Side chain changes in a minibinder against a Flavobacterium DUF7793 protein

The target was a DUF7793 domain-containing protein from Flavobacterium, and the sequence used here may represent one domain of it.

Target sequence: MKDSSVKNDYIEFWLENGIMFSRFREGVEVDLERMKGVVRLREEISEGKNQYWLYDLSNVKNITKEARDYADQYGQNCLHAVAVLVNSHITKFIYNTYIKLKKPIMPFLVFTNKEKALAWLLEVKEQS

The starting design was a helical minibinder of 63 residues: NEPTPLDLFDFGKENHPDEVREIPDKLDNSGLSEEEKKEYGKAFLARLRKLKAEADAAEEAAQ

Backbone model:
Amino acid sequence: MKDSSVKNDYIEFWLENGIMFSRFREGVEVDLERMKGVVRLREEISEGKNQYWLYDLSNVKNITKEARDYADQYGQNCLHAVAVLVNSHITKFIYNTYIKLKKPIMPFLVFTNKEKALAWLLEVKEQS
Amino acid sequence: NEPTPLDLFDFGKENHPDEVREIPDKLDNSGLSEEEKKEYGKAFLARLRKLKAEADAAEEAAQ
Repeated sequence: MKDSSVKNDYIEFWLENGIMFSRFREGVEVDLERMKGVVRLREEISEGKNQYWLYDLSNVKNITKEARDYADQYGQNCLHAVAVLVNSHITKFIYNTYIKLKKPIMPFLVFTNKEKALAWLLEVKEQS
Repeated sequence: NEPTPLDLFDFGKENHPDEVREIPDKLDNSGLSEEEKKEYGKAFLARLRKLKAEADAAEEAAQ
């Protein structure tokens, strides 16, 4: 059941059973301006509460370097944990290697399977 | 200022798109174990790093 929702013309966020979900428009390129919108909407729906986020990137064509840098710097507030969902094992490997370098301040894992990503978030939530 | 893995991936997508575009399908449909897929990923990243270094050297020599 969808508890609340915010969206713009390229991404929707919603809360469902204590998990925050997001979904991009198919084939979107996320540049700096769009990433600022992602962070703004995520903060809006969070209302100052930390979220367990299923960050679904499967519809995304590309995220620019400037957008990634912005998200790394300004996109980590209001989060208990992040499960990133990507389309391929090579993308999963690249993102995992990147994350090891960045050492995020919360549990942060990459998956190619949505059900496994959700199960992990629920496990992290249960243990908190 | 070393390129991150995502910088290298972006470089590959823009400058070697045939290699980068086909690898996800081949790897995901390969029947390889998780460990074998990880080793493939390491090799792919090393190749991207080499290609980026070659491109940077060529650009510097042209200036």

The site centred on a helical stretch of the target running from H89 to L101, where I90, F93, I94, Y95 and Y98 formed a largely hydrophobic surface. The target's loop residues N87 and S88 led into that stretch. Alongside lay a more polar patch of the target, with N62 in a loop and the positively charged K65 and R68 on another helix.

All structures and changes in binding described here were computed, and none was measured in the lab. Each variant was made from the best design so far, called the reference, and then compared with it.

1. Following the change of D to S at position 28, the complex showed greatly impaired predicted binding. In the starting design, this aspartate on the binder's second helix rested against target S88 and hydrogen bonded to target H89, including its backbone. Serine is shorter and uncharged, so it may have been unable to reach the same partners at the start of the target helix. The variant could not be placed reliably on the target, which left its contacts unknown. The starting design remained the reference.

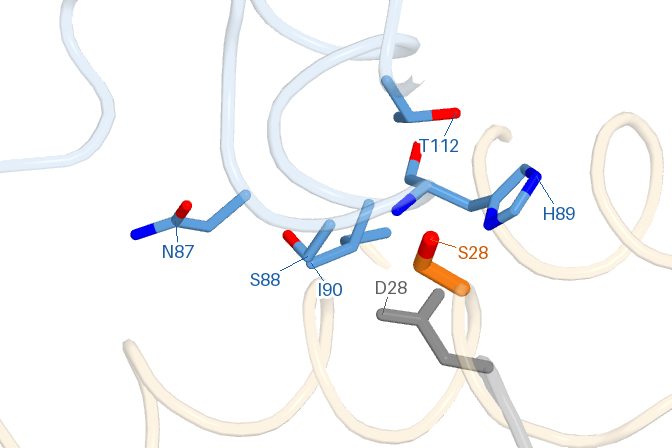
D to S at position 28, laid onto the earlier design's pose, with the old side chain in gray, the new one in orange and target residues including S88, H89 and I90 in blue. Dashes in these pictures mark polar contacts in a single prediction; the description keeps to bonds found in a majority of the models.

2. Predicted affinity after changing L to P at position 45 stood far below that of the reference. The leucine, on the binder's third helix, had lain against target F93, and the proline variant had no dependable bound arrangement. Proline lacks both leucine's reach and the backbone NH that a helix uses for hydrogen bonding, so it may have removed a hydrophobic contact and distorted the helix at once. The leucine stayed.

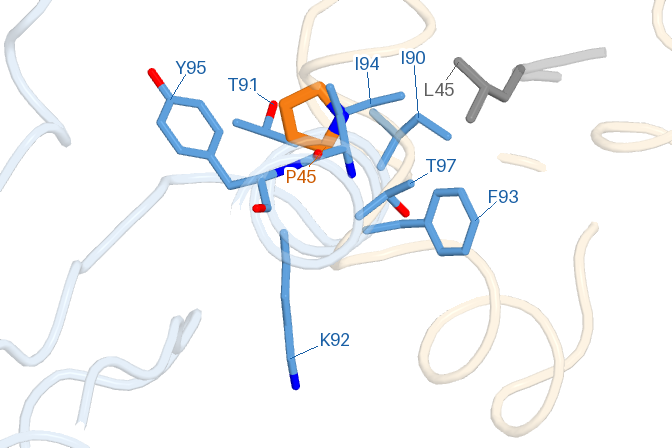
L to P at position 45, overlaid on the earlier design's pose, with target residues including F93, I94 and T97.

3. The next change was K to Q at position 38. Relative to the reference, the computed affinity of this binder for the target was raised. Both side chains met target F93 from the third helix, while elsewhere binder D28 settled against target H89 and binder P24 drew away from target I90. One plausible reading is that a neutral side chain was easier to accommodate beside this hydrophobic surface than a charged lysine. The variant became the reference.

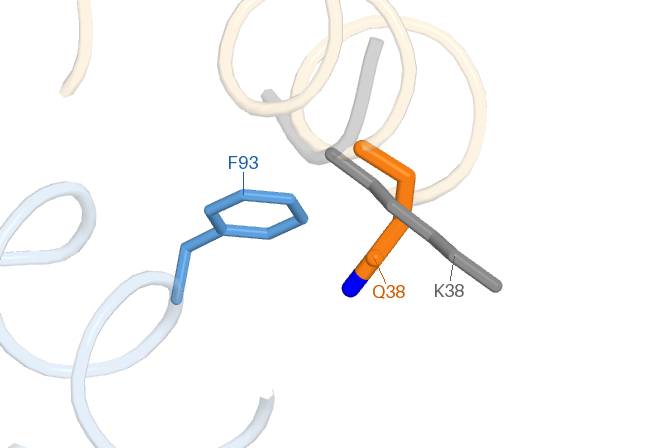
K to Q at position 38, beside target F93.

4. From what the model said, F to W at position 9 together with K to M at position 37 likely enhanced binding. On the binder's first helix, F9 had touched target T91 and I94, whereas the larger W9 spanned I90 and I94. On the third helix, M37 stayed against target H89 but gave up the lysine's hydrogen bond to it. Binder P24 regained contact with target I90 as binder F44 lost it, and binder D28 gained a hydrogen bond to target H89. Better nonpolar packing could explain the gain, although neither change was tested alone. Both were carried forward in the new reference.

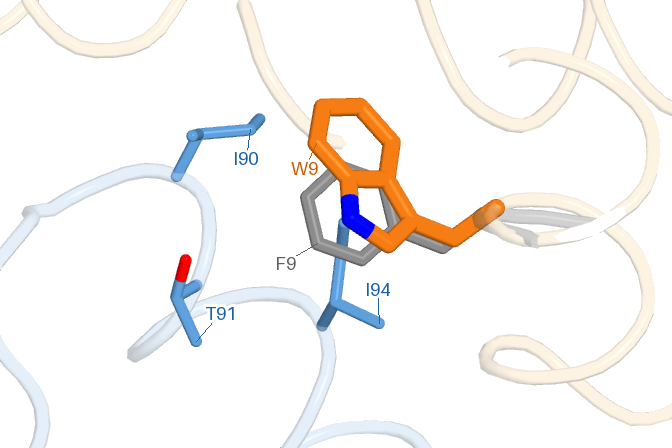
F to W at position 9, with target I90, T91 and I94.

5. Following W to F at position 9 and E to D at position 34, the modelled complex showed much weaker binding. The ring at position 9 again touched target T91 and I94, leaving I90. Binder E34, on the third helix, had formed a salt bridge with target K92, but the shorter aspartate found no lasting partner. Binder F44 returned to target I90, while binder L27, D28 and Q38 lost their packing against target H89, S88 and F93, respectively. The interface seemed to have loosened well beyond the changed positions, and the loss could not be assigned to either one. Neither change was kept.

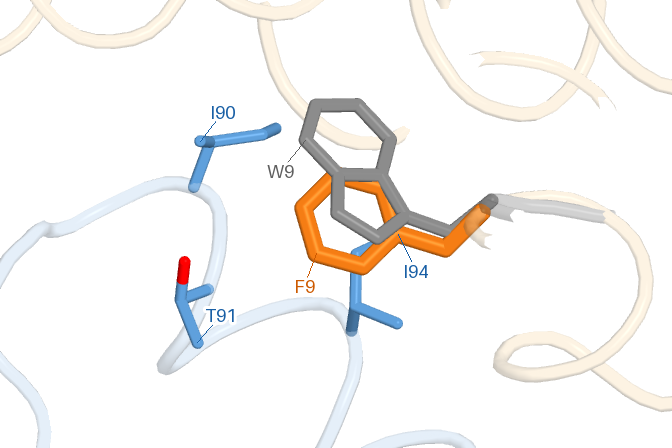
W to F at position 9, with target I90, T91 and I94.

6. Affinity after changing L to E at position 45 was predicted to fall far below that of the reference. The leucine had been in contact with target F93 and T97, and no trustworthy placement emerged for the variant. Glutamate is generally comfortable in a helix, so backbone distortion was a less likely explanation than it had been for proline. Together, the two variants suggested that this position needed a hydrophobic side chain to cover the target's aromatic ring. The reference kept L45.

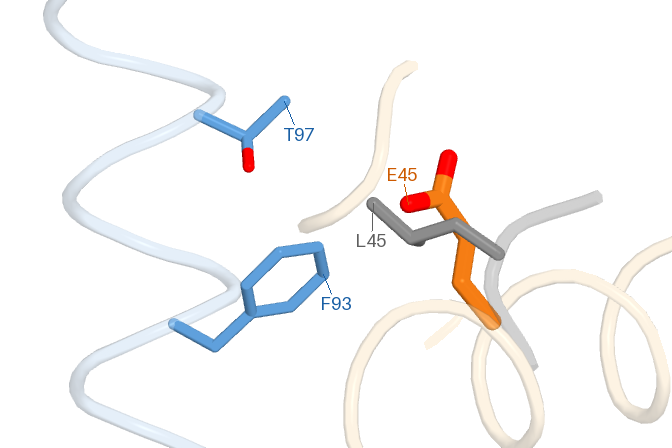
L to E at position 45, with target F93 and T97.

7. Next came P to K at position 24. Compared with the reference, this binder's predicted affinity was higher. The proline, on the second helix, had touched only target I90, and lysine kept that contact while extending to target S88. Its long, flexible chain may have suited the boundary between a hydrophobic residue and a polar loop, and removing proline may also have eased the helix. The gain came even though binder D28 lost packing and a hydrogen bond with target H89, retaining its bond to that residue's backbone. This variant became the reference.

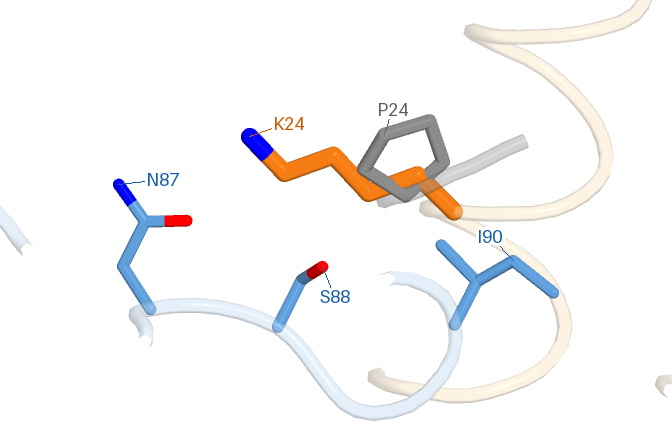
P to K at position 24, with target N87, S88 and I90.

8. According to the model, K to E at position 24 likely had little effect on binding. Glutamate still lay against target I90 but no longer touched S88. Since reversing the charge made no clear difference, lysine's advantage over proline probably did not depend on its positive charge, or on the S88 contact alone. The reference retained K24.

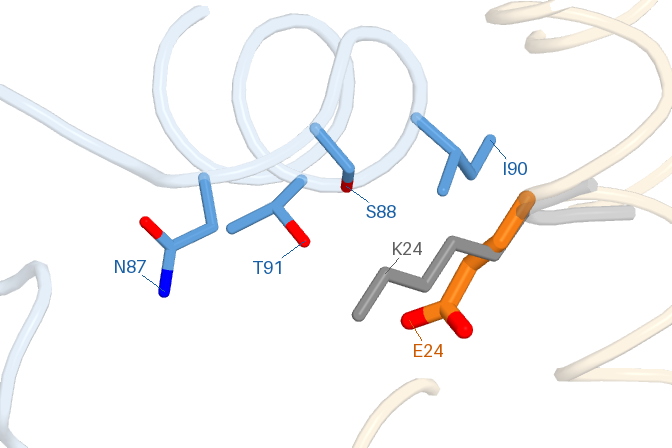
K to E at position 24, with target N87, S88, I90 and T91.

9. Following Q to H at position 38, the complex showed essentially unchanged predicted binding. Histidine sat against target F93 just as glutamine had. Both are polar, and histidine is mostly uncharged near neutral pH, which fitted the idea that this spot preferred a neutral residue to lysine. The ring brought no evident benefit, and Q38 stayed.

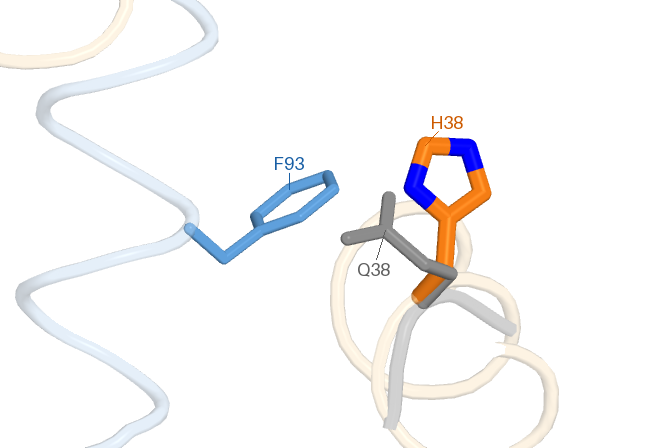
Q to H at position 38, beside target F93.

10. Computed affinity after changing K to Q at position 42 stood about level with that of the reference. This third-helix residue leaned on target F93 before and after the change, presumably through the methylene groups that both side chains offer. The same substitution had helped at position 38, one helical turn away, so sharing a target partner did not mean sharing a preference. The contacts did not explain that difference. K42 was retained.

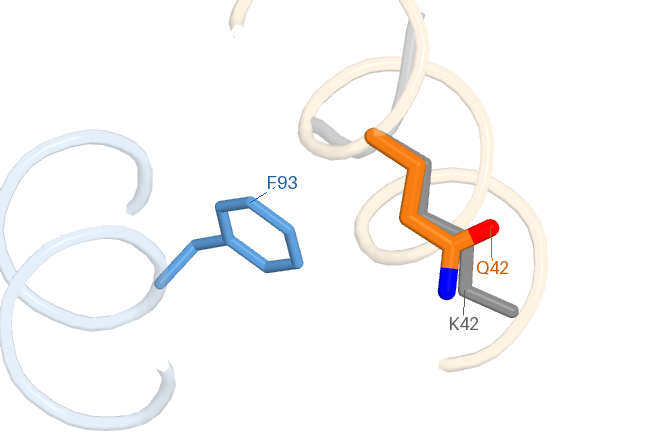
K to Q at position 42, beside target F93.

11. Another variant carried W to Y at position 9. Relative to the reference, its expected affinity was neither clearly raised nor lowered. Tyrosine kept the contact with target I94 and exchanged I90 for T91, to which it also hydrogen bonded. Binder F44 came against target I90, while binder K13 lost its hydrogen bond to target N62. These gains and losses may have roughly cancelled, giving a second way to seat an aromatic ring here. The reference kept W9.

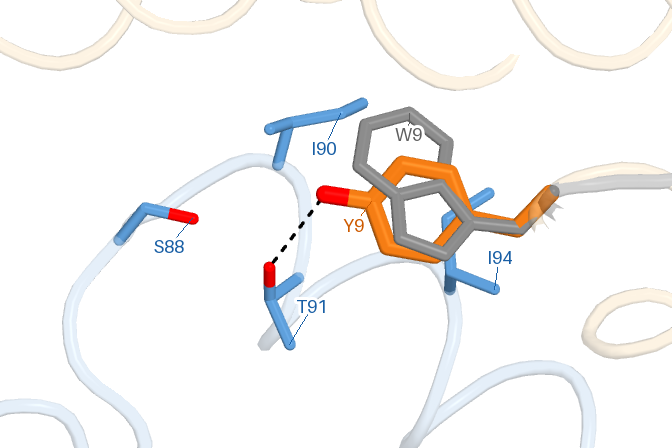
W to Y at position 9, with target S88, I90, T91 and I94.

12. The model indicated that K to F at position 24 likely diminished binding. Phenylalanine touched target S88 and I90, as lysine had, so the contacts alone did not account for the drop. Given that lysine and glutamate had fared alike, a rigid, wholly nonpolar ring may have been a poorer match for the edge of the target's loop than a flexible chain with a charged tip. The change was dropped.

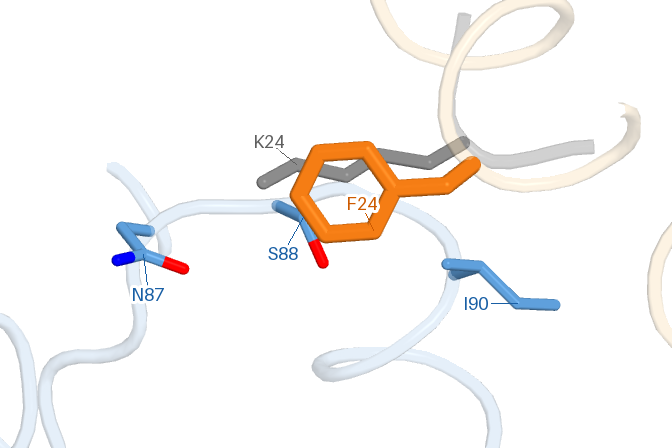
K to F at position 24, with target N87, S88 and I90.

13. Following L to F at position 27, modelled binding was about the same. Either side chain reached from the second helix to target H89 and I90, although binder K42 lost touch with target F93 in the variant. Position 27 apparently had room for a larger hydrophobic group but gained nothing from it. L27 remained in the reference.

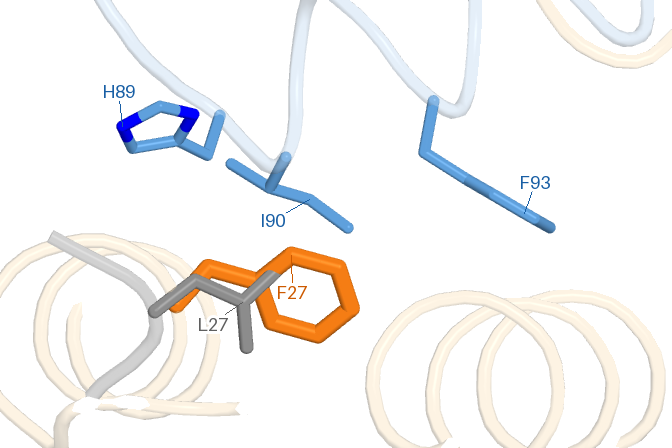
L to F at position 27, with target H89, I90 and F93.

14. Affinity after changing I to V at position 23 was predicted to be on a par with that of the reference. Valine is one carbon smaller but similarly branched and nonpolar, and it preserved the contact between this second-helix position and target I90. The extra carbon therefore seemed to contribute little. The reference was unchanged.

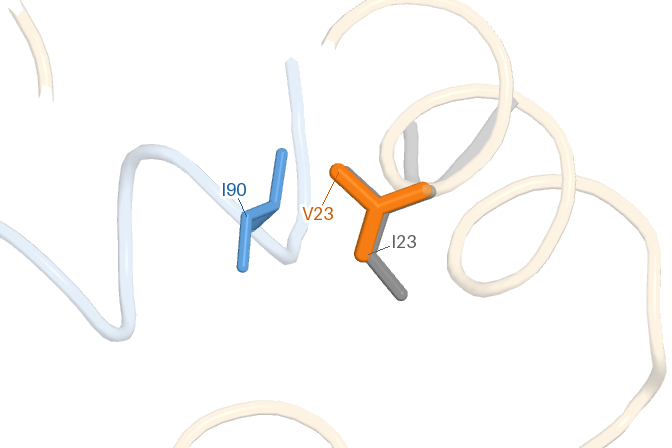
I to V at position 23, beside target I90.

15. The next variant combined K to Y at position 24 with L to Q at position 27. Against the reference, its predicted affinity was sharply lowered. Binder Y24 kept target I90, left S88 and hydrogen bonded to T91. Binder Q27 lay against target S88 and H89, replacing leucine's packing against I90 with hydrogen bonds to the backbone of H89 and I90. Meanwhile, binder D28 lost its hold on target S88 and the H89 backbone, and binder E34 gained contact with target H89 and a salt bridge to K92. Glutamine may have displaced the aspartate while giving up hydrophobic contact, but an aromatic ring at position 24 had already fared poorly, so either change could have contributed. Neither was kept.

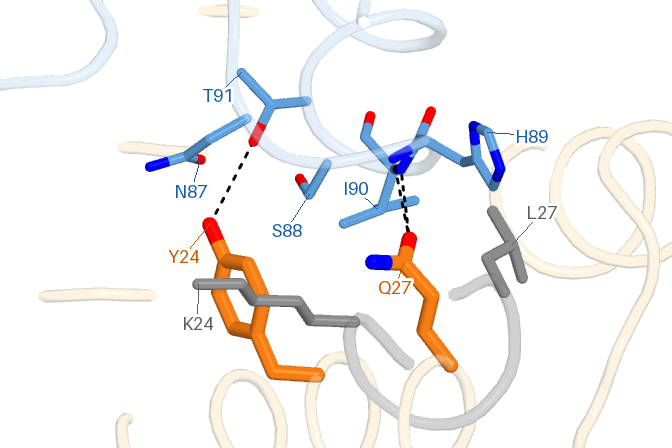
L to Q at position 27 and K to Y at position 24, with target N87, S88, H89, I90 and T91.

16. By the model's account, P to D at position 5 together with K to N at position 13 likely weakened binding severely. On the first helix, binder P5 had nestled against target T97 and Y98, and binder K13 had hydrogen bonded to target N62. The variant's position on the target was too uncertain to reveal new contacts. Aspartate would have brought a charge to a largely nonpolar contact, and asparagine may have been too short to reach N62, but these effects could not be separated. The reference stayed as it was.

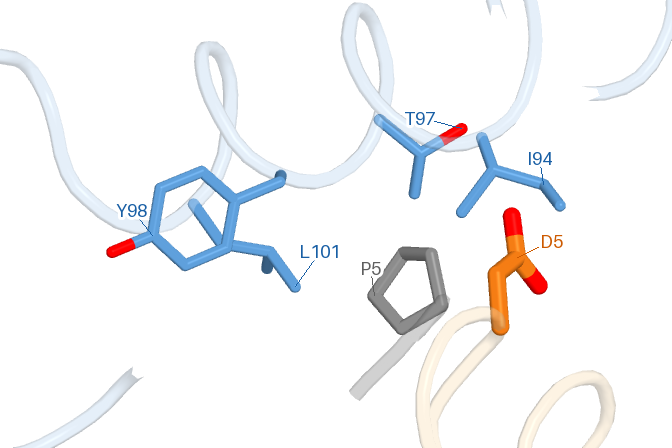
P to D at position 5, with target I94, T97, Y98 and L101.

The best design overall was variant 7, which carried F to W at position 9, P to K at position 24, K to M at position 37 and K to Q at position 38. Its predicted binding was far better than that of the starting design, and its interface was modelled with confidence.

Final sequence: NEPTPLDLWDFGKENHPDEVREIKDKLDNSGLSEEEMQEYGKAFLARLRKLKAEADAAEEAAQ

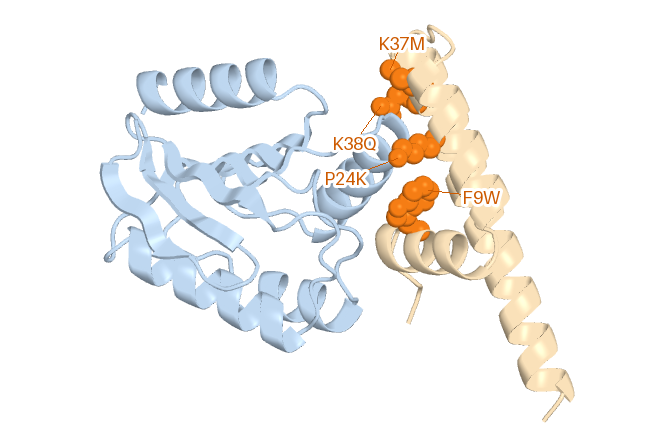
The whole final complex, with the target in pale blue, the binder in pale orange and the side chains that differ from the start as orange spheres.

The predictions favored a binder that covered the target's hydrophobic helix with nonpolar side chains. Binder P5 and L6 lay around target Y98, a large aromatic at position 9 (W or Y) met target I94, and L45 covered target F93 and T97. Against target I90, position 23 accepted I or V and position 27 accepted L or F. Binder M37 sat against target H89, though its benefit was seen only together with W9.

Around that core, the predictions favored aspartate at position 28, bonded to the backbone of target H89, a flexible charged residue (K or E) at position 24, and Q or H at position 38, while position 42 took K or Q equally well. Binder D7 paired with target K65 and R68, binder D10 with R68, and binder K13 with target N62, although none of these was tested alone. The choices to avoid were serine at position 28, proline or glutamate at 45, proline or phenylalanine at 24, and lysine at 38. The binder combinations F9 with D34, Y24 with Q27, and D5 with N13 were also strongly disfavored, and the second of these showed that new hydrogen bonds were no guarantee of better predicted binding.